A valine on one of the target's helices lies at the middle of the site, a small hydrophobic side chain with leucines nearby and charged residues around them. The target is a gamma-glutamylcyclotransferase family protein from an Aquificota bacterium, and the binder is a 79-residue minibinder with two helices. All structures here are predicted, and each outcome comes from comparing computed interface scores rather than from measurement.

Target sequence: MKKKTRSERNYGNGSTPTWKPSEILLFIYGTLLPGERGHHLLLKLQAQPKGPASLDQHCLYLFLPGDYPMAFPGAGKVKGEIWAIPPEALLVLDIYEGVHEGIYERLRLQVETPQGQTEAWVYRATPQAMEDLKDKLRRVSGNDWRTWRRETTF

Starting binder: MKTKKEKREEKKKEQEKKEDKIFNKLLKKAREFLEAVASGASSEELRKIEEEMKKLKDEFMEVVEDIDSIWLPFVQAMD

Modelled complex:
Amino acid sequence: MKKKTRSERNYGNGSTPTWKPSEILLFIYGTLLPGERGHHLLLKLQAQPKGPASLDQHCLYLFLPGDYPMAFPGAGKVKGEIWAIPPEALLVLDIYEGVHEGIYERLRLQVETPQGQTEAWVYRATPQAMEDLKDKLRRVSGNDWRTWRRETTF
Amino acid sequence: MKTKKEKREEKKKEQEKKEDKIFNKLLKKAREFLEAVASGASSEELRKIEEEMKKLKDEFMEVVEDIDSIWLPFVQAMD
């Protein structure tokens, strides 16, 4: 028997149980975004969009050789989106992003959405990667990858 | 007989099919890993699955590098 949690807000009564299926939420801010060159990979991971979001206390940096953004703590707000993904997608992304090699780390962080704050997984540069790559990084003005890309390409 | 342009297009499609096949294998191995964890698999068993996923990642990266005009950003998209 499942416990209900949602029906308590309104008493139209005869309330039905509220389902809140488990989801793995991922905040993306770079080349996986819709319209960007890597978005098809997110679709292969069977991801479903959950809406716009932003990550406070972070800034975006362009890694010049790879032409992709890296988020890192800083005095800014990074714009992006939340997507729901199946659990196996995290394993694939961890391996592919070089988490074991110390390139990126995956953390659960609070992100802001129009409905309030929620927790999502975020891939961001490690402190070691930022130090190792520092001469090849450039700030992404506005901390908004898609806007920056539209103003600088094609 | 095929033109030079038609041969390039066929090569691109074939590499994209290879990419999809390898990526789907990687997803399948990731699911195997999760199932192994849930069933109490030993550290050695889990390591073998992880090694297989690393091999599939390496194979995928080789295919991406062969598709120089359309898939180079894949390496760059895993942020």

That valine is the target's V92. Binder F23, L26 and L27, on the first helix, gather around it, while binder R31 forms a salt bridge with target E88. On the second helix, binder K57 and F60 rest against target I95 and Y96. Each mutant is compared with the reference, the best design up to that point.

The first mutant changes L to V at position 27 and F to Y at position 74, and predicted affinity is about the same. The pose shifts, but the smaller valine still reaches target L45 and V92, so this patch seems to accept either aliphatic side chain. Neither ring at 74 holds a lasting contact. The starting design remains the reference.

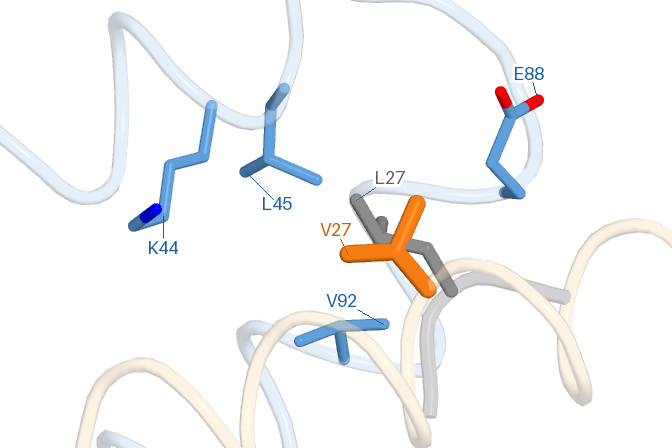
L to V at position 27 beside target K44, L45, E88 and V92, with the old side chain gray, the new one orange and target residues blue. Here and below, any dashes link polar atoms that lie close in one sampled model; the discussion ignores those that don't recur across predictions.

With N to Y at position 24, K to N at position 54 and W to Y at position 71, predicted affinity is far higher. None of the old residues had a stable contact. Now binder Y24 lies against target K44 and binder Y71 against target R37, a familiar pairing of aromatic rings with long basic side chains, while N54 remains unengaged. The pose shifts, adding a hydrogen bond from binder E19 to target H40 and a salt bridge from binder D68 to target R37. The credit cannot be divided, and all three changes enter the reference.

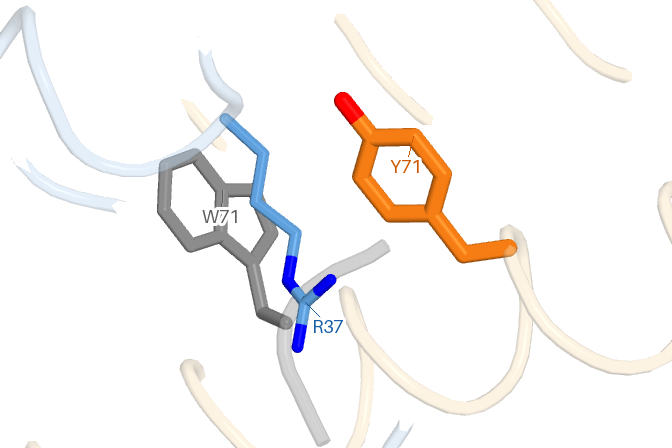
W to Y at position 71 near target R37, with the old binder laid onto the new pose.

Changing F to Y at position 33 and K to D at position 57 gives a mutant that is superior by the score. Binder F33 only grazed target L91; in a shifted pose, the tyrosine contacts target L91, Y11 and G12 and hydrogen-bonds to the G12 backbone. At 57, a salt bridge to target E101 gives way to bridges with target K4 and R9, and contact with I95 persists. Both changes plausibly help engage the target's N-terminal stretch, and both are kept.

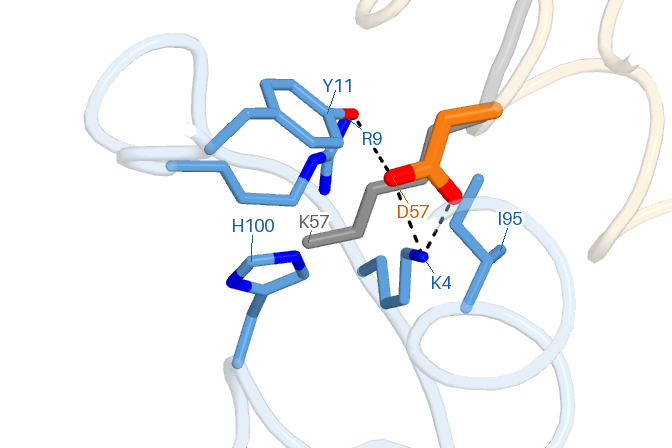
K to D at position 57 among target K4, R9, Y11, I95 and H100, with the old binder laid onto the new pose.

Next come L to F at position 27 and D to Y at position 57, and predicted affinity is far lower. The binder adopts a different pose, with F27 spreading beyond target L45 and E88 to Q46, P86 and A89. Binder Y57 touches target I95 and Y96 but cannot replace the salt bridges. Added bulk, lost charge or both could be responsible, and neither change is kept.

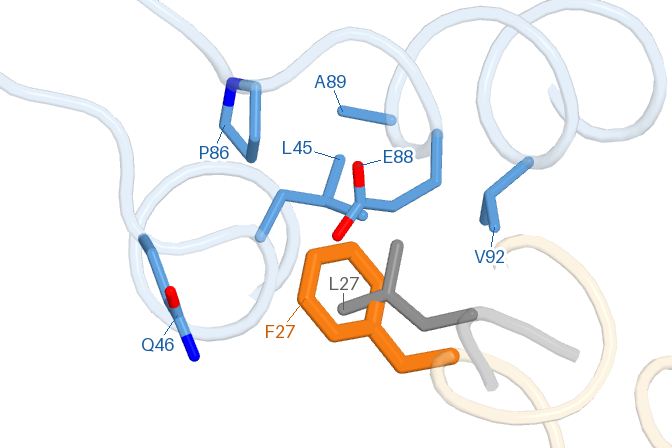
L to F at position 27 with target L45, Q46, P86, E88, A89 and V92.

Reverting Y to N at position 24, N to K at position 54 and D to K at position 57 makes the design far inferior by the score. No reliable pose emerges. In the reference, binder N54 now hydrogen-bonds to target R9 and Y11, and binder D57 pairs with target K4 and R9. Lysines here would probably be repelled by that basic stretch, though the ring against target K44 is also gone.

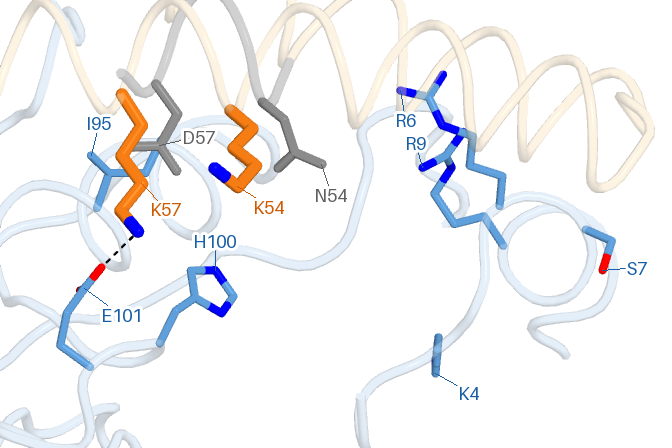
D to K at position 57 and N to K at position 54 near target K4, R6, S7, R9, I95, H100 and E101.

A single change of E to K at position 35 leaves predicted affinity essentially level. Both side chains lean on target W19, and binder V64 picks up target Y96. The contact at 35 apparently depends little on charge, and the reference keeps its glutamate.

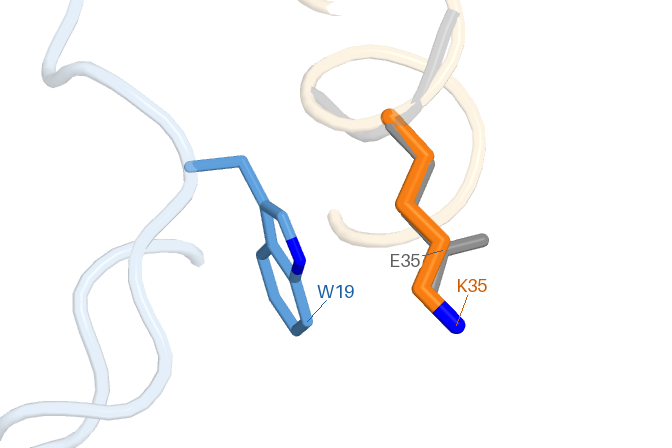
E to K at position 35 next to target W19.

For E to Q at position 19, R to E at position 31 and Y to V at position 33, predicted affinity is much lower. The mutant cannot be placed with confidence. Binder E19 had bonded to target H40 and K44, binder R31 had paired with target E88, and binder Y33 had reached target G12. A glutamate at 31 would face a like charge, but any of these changes could explain the drop.

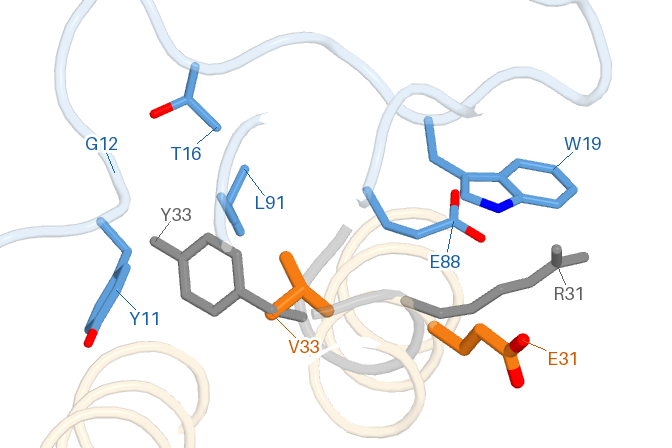
Y to V at position 33 and R to E at position 31 near target Y11, G12, T16, W19, E88 and L91, with the mutant laid onto the reference pose.

Changing P to A at position 73 makes predicted affinity higher. Neither residue has a persistent target contact, so the effect is presumably indirect. Proline lacks the backbone NH needed for helical hydrogen bonding, and alanine may steady this end of the second helix. Consistent with that, binder Y71 regains target R37 and hydrogen-bonds to target D67, while binder V64 meets target Y96. This mutant becomes the reference.

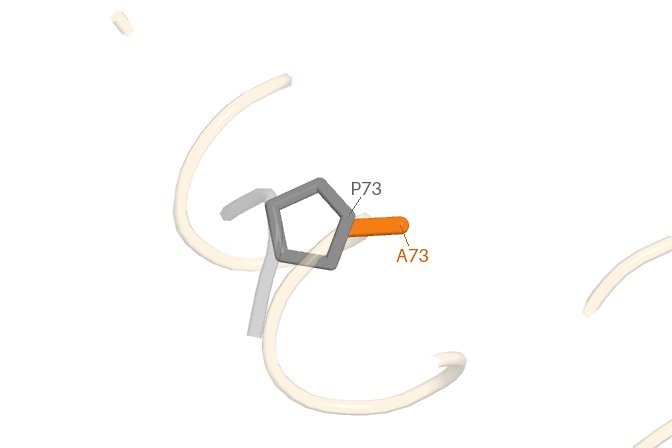
P to A at position 73, with no target residue close enough to be drawn.

The pair F to Y at position 23 and Y to F at position 24 is roughly equal by the score. Binder Y23 keeps its contacts with target L41, K44, L45 and V92 and adds a hydrogen bond to the L41 backbone. Binder F24 still covers target K44, suggesting that the hydroxyl there is dispensable. Elsewhere, binder E19 loses its salt bridge to K44. The reference stands.

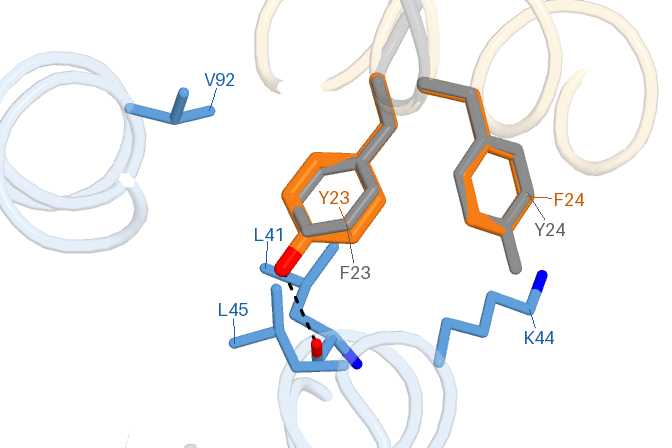
F to Y at position 23 and Y to F at position 24 with target L41, K44, L45 and V92.

Combining E to Q at position 19, D to Q at position 57 and Y to L at position 71 leaves predicted affinity far lower. The predicted placement is too uncertain to read contacts from. Neutral amides cannot reproduce the reference's salt bridges to target K44 and R9, and leucine has no hydroxyl for target D67. These losses cannot be weighed separately.

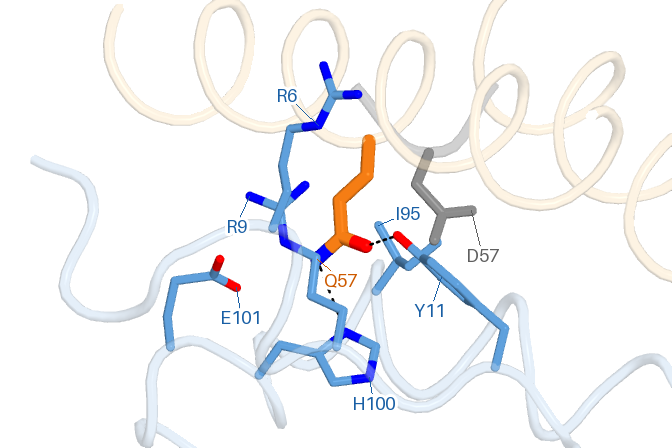
D to Q at position 57 near target R6, R9, Y11, I95, H100 and E101.

When E changes to D at position 19 and R to K at position 47, predicted affinity is lower. Aspartate keeps the charge but is one carbon shorter, and it no longer holds target H40 or K44. Binder Y71 also loses target R37 and D67. Position 47 stays clear of the target in both designs, so lost reach at 19 is the likelier cause. Neither change is kept.

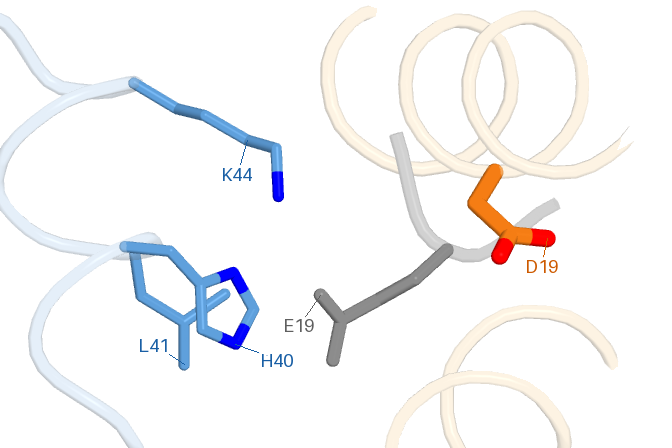
E to D at position 19 beside target H40, L41 and K44.

The mutant with N to D at position 54 is superior by the score. The asparagine had hydrogen-bonded to target Y11 and the R9 backbone; the aspartate instead touches target T5 and bonds to the R6 backbone. Binder D57 gains a salt bridge with R6, and binder M53 settles against it. Extra negative charge probably suits this basic segment. The gain comes even though binder Y33 loses target Y11 and G12, and binder E65 approaches the like-charged target E101. D54 joins the reference.

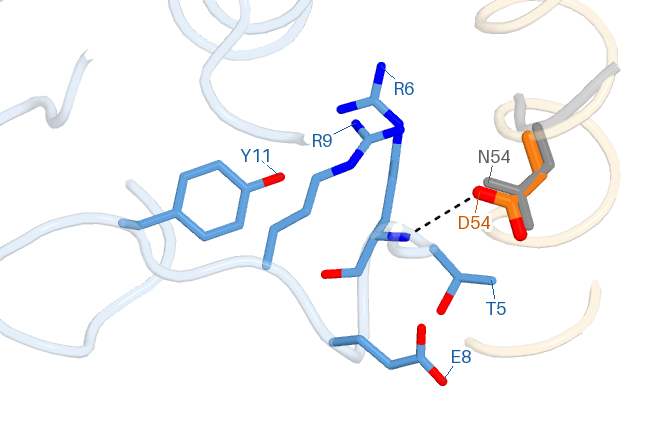
N to D at position 54 with target T5, R6, E8, R9 and Y11.

With E to Q at position 35, predicted affinity hardly moves. Glutamine rests on target W19 just as glutamate does, so negative, positive and neutral side chains have all served here. The reference is unchanged.

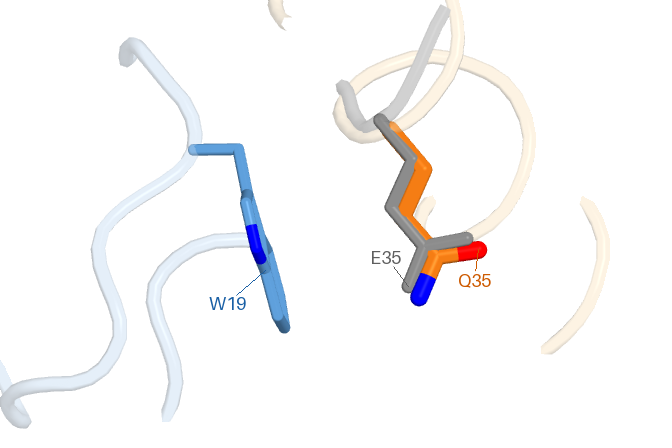
E to Q at position 35 next to target W19.

Changing L to W at position 34 makes predicted affinity far lower. The leucine sat among target W19, P87, E88 and L91. Tryptophan keeps W19 and P87 but trades the others for target P17 and K20. The pose shifts, and binder D68 and Y71 both lose target R37. The indole is probably too large for this recess, and leucine stays.

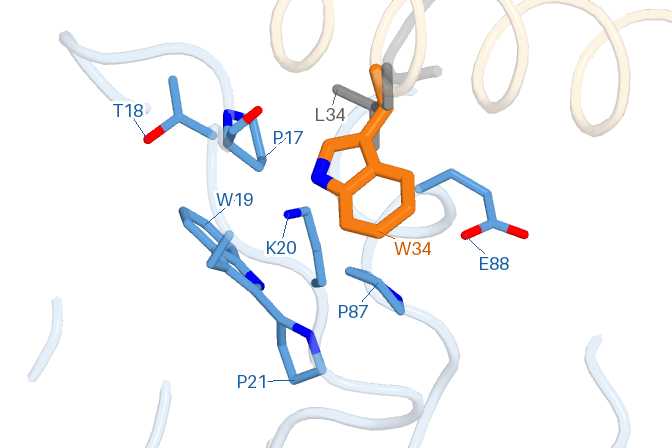
L to W at position 34 among target P17, T18, W19, K20, P21, P87 and E88.

A mutant carrying E to L at position 19, Y to E at position 24 and A to I at position 30 is far inferior by the score. It yields no trustworthy pose. Leucine cannot make the polar bonds to target H40 and K44, glutamate removes a ring from K44, and isoleucine may crowd target E88 and L91 where alanine fitted. Which matters most is unresolved.

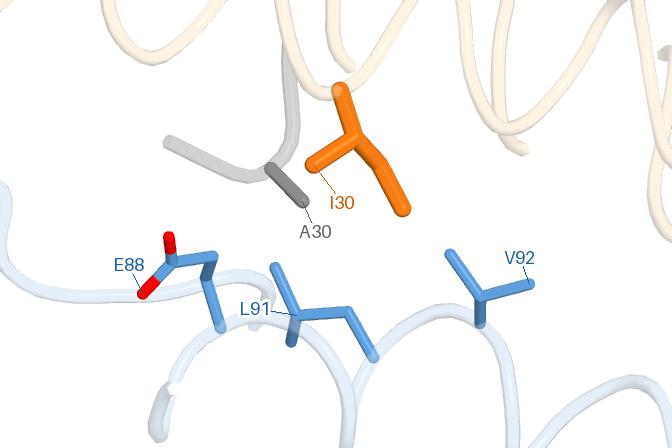
A to I at position 30 facing target E88, L91 and V92.

After D to Q at position 58, predicted affinity is much the same. The aspartate only brushed target K3, and glutamine makes no regular contact, so there seems little to lose. The reference keeps D58.

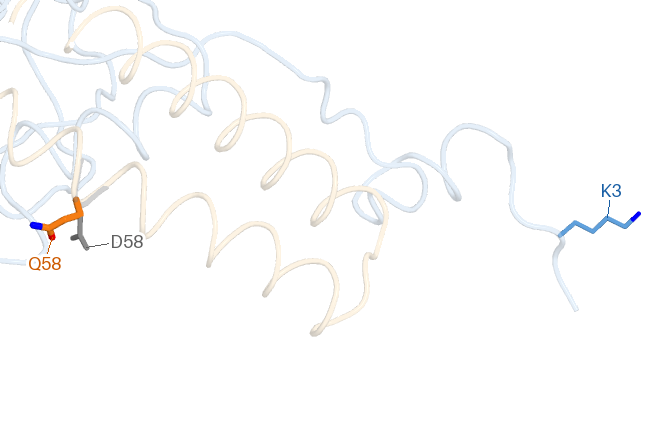
D to Q at position 58 near target K3.

For E to K at position 19, predicted affinity is far lower. The bonds to target H40 and K44 disappear, and the lysine merely skims target Y96. As the pose shifts, binder F23 leaves target K44 and L45 for L93 and Y96. This change comes alone, and it suggests that the glutamate helps hold the first helix in register, where a positive charge would repel K44. E19 stays.

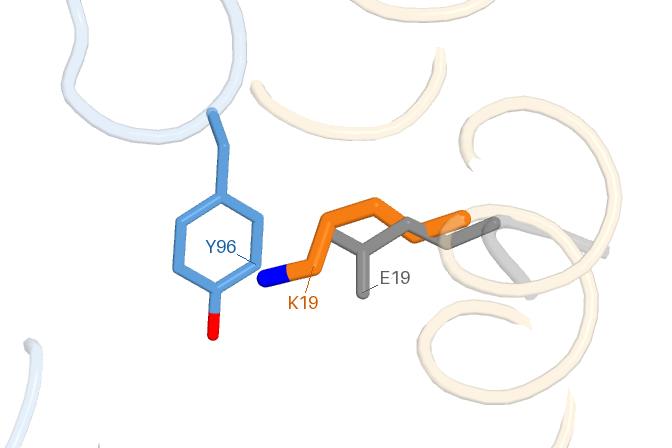
E to K at position 19 with target Y96, the old binder laid onto the new pose.

Together, Y to I at position 33, D to Y at position 54 and L to R at position 72 are far inferior by the score. Binder I33 contacts target L91, which the tyrosine only grazed. However, binder Y54 gives up target T5 and R6, binder R72 leaves target G66, and binder M53 slips off R6. Losing the aspartate is a plausible cause, though not an isolated one, and the changes are dropped.

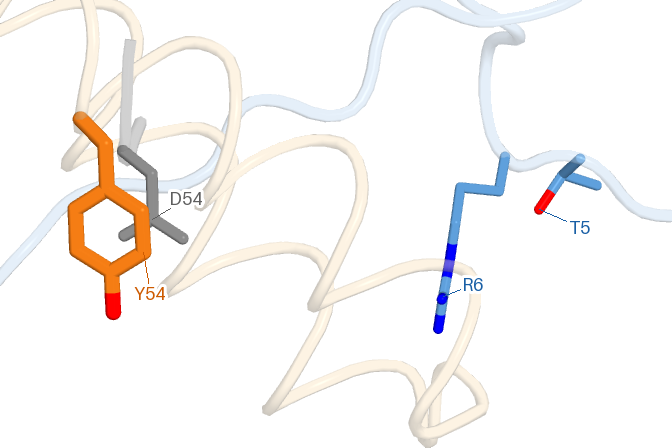
D to Y at position 54 near target T5 and R6.

The best design is therefore the reference carrying Y24, Y33, D54, D57, Y71 and A73. Its predicted affinity is far higher than that of the start, and its interface is modelled with confidence.

Final binder: MKTKKEKREEKKKEQEKKEDKIFYKLLKKAREYLEAVASGASSEELRKIEEEMDKLDDEFMEVVEDIDSIYLAFVQAMD

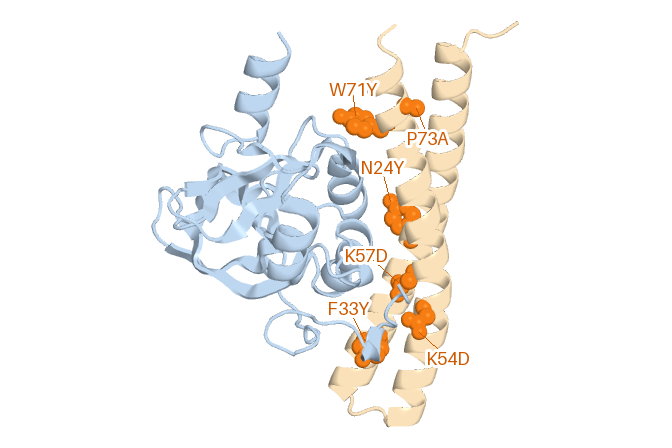
The final complex, with the target pale blue, the binder pale orange and side chains that differ from the start as orange spheres.

The predictions favor a hydrophobic center with well-placed charges around it. Binder F23, L26, L27, A30, L34 and F60 cover the surface around target L45, L91, V92 and I95. Position 34 prefers leucine to tryptophan, and larger residues at 27 and 30 appear only in inferior mutants with other changes.

At the edges, the predictions favor glutamate at binder position 19, long enough to reach target H40 and K44, and aspartates at 54 and 57 facing target R6 and R9. Aromatic rings at 24 and 71 against target K44 and R37, and the bridge from binder R31 to target E88, belong to the favored design, though their separate contributions are untested. Alanine is preferred to proline at 73, while 35 and 58 tolerate the changes tried. The things to avoid are positive charge opposite the target's basic patches, a shortened acid at 19 and excess bulk at 34.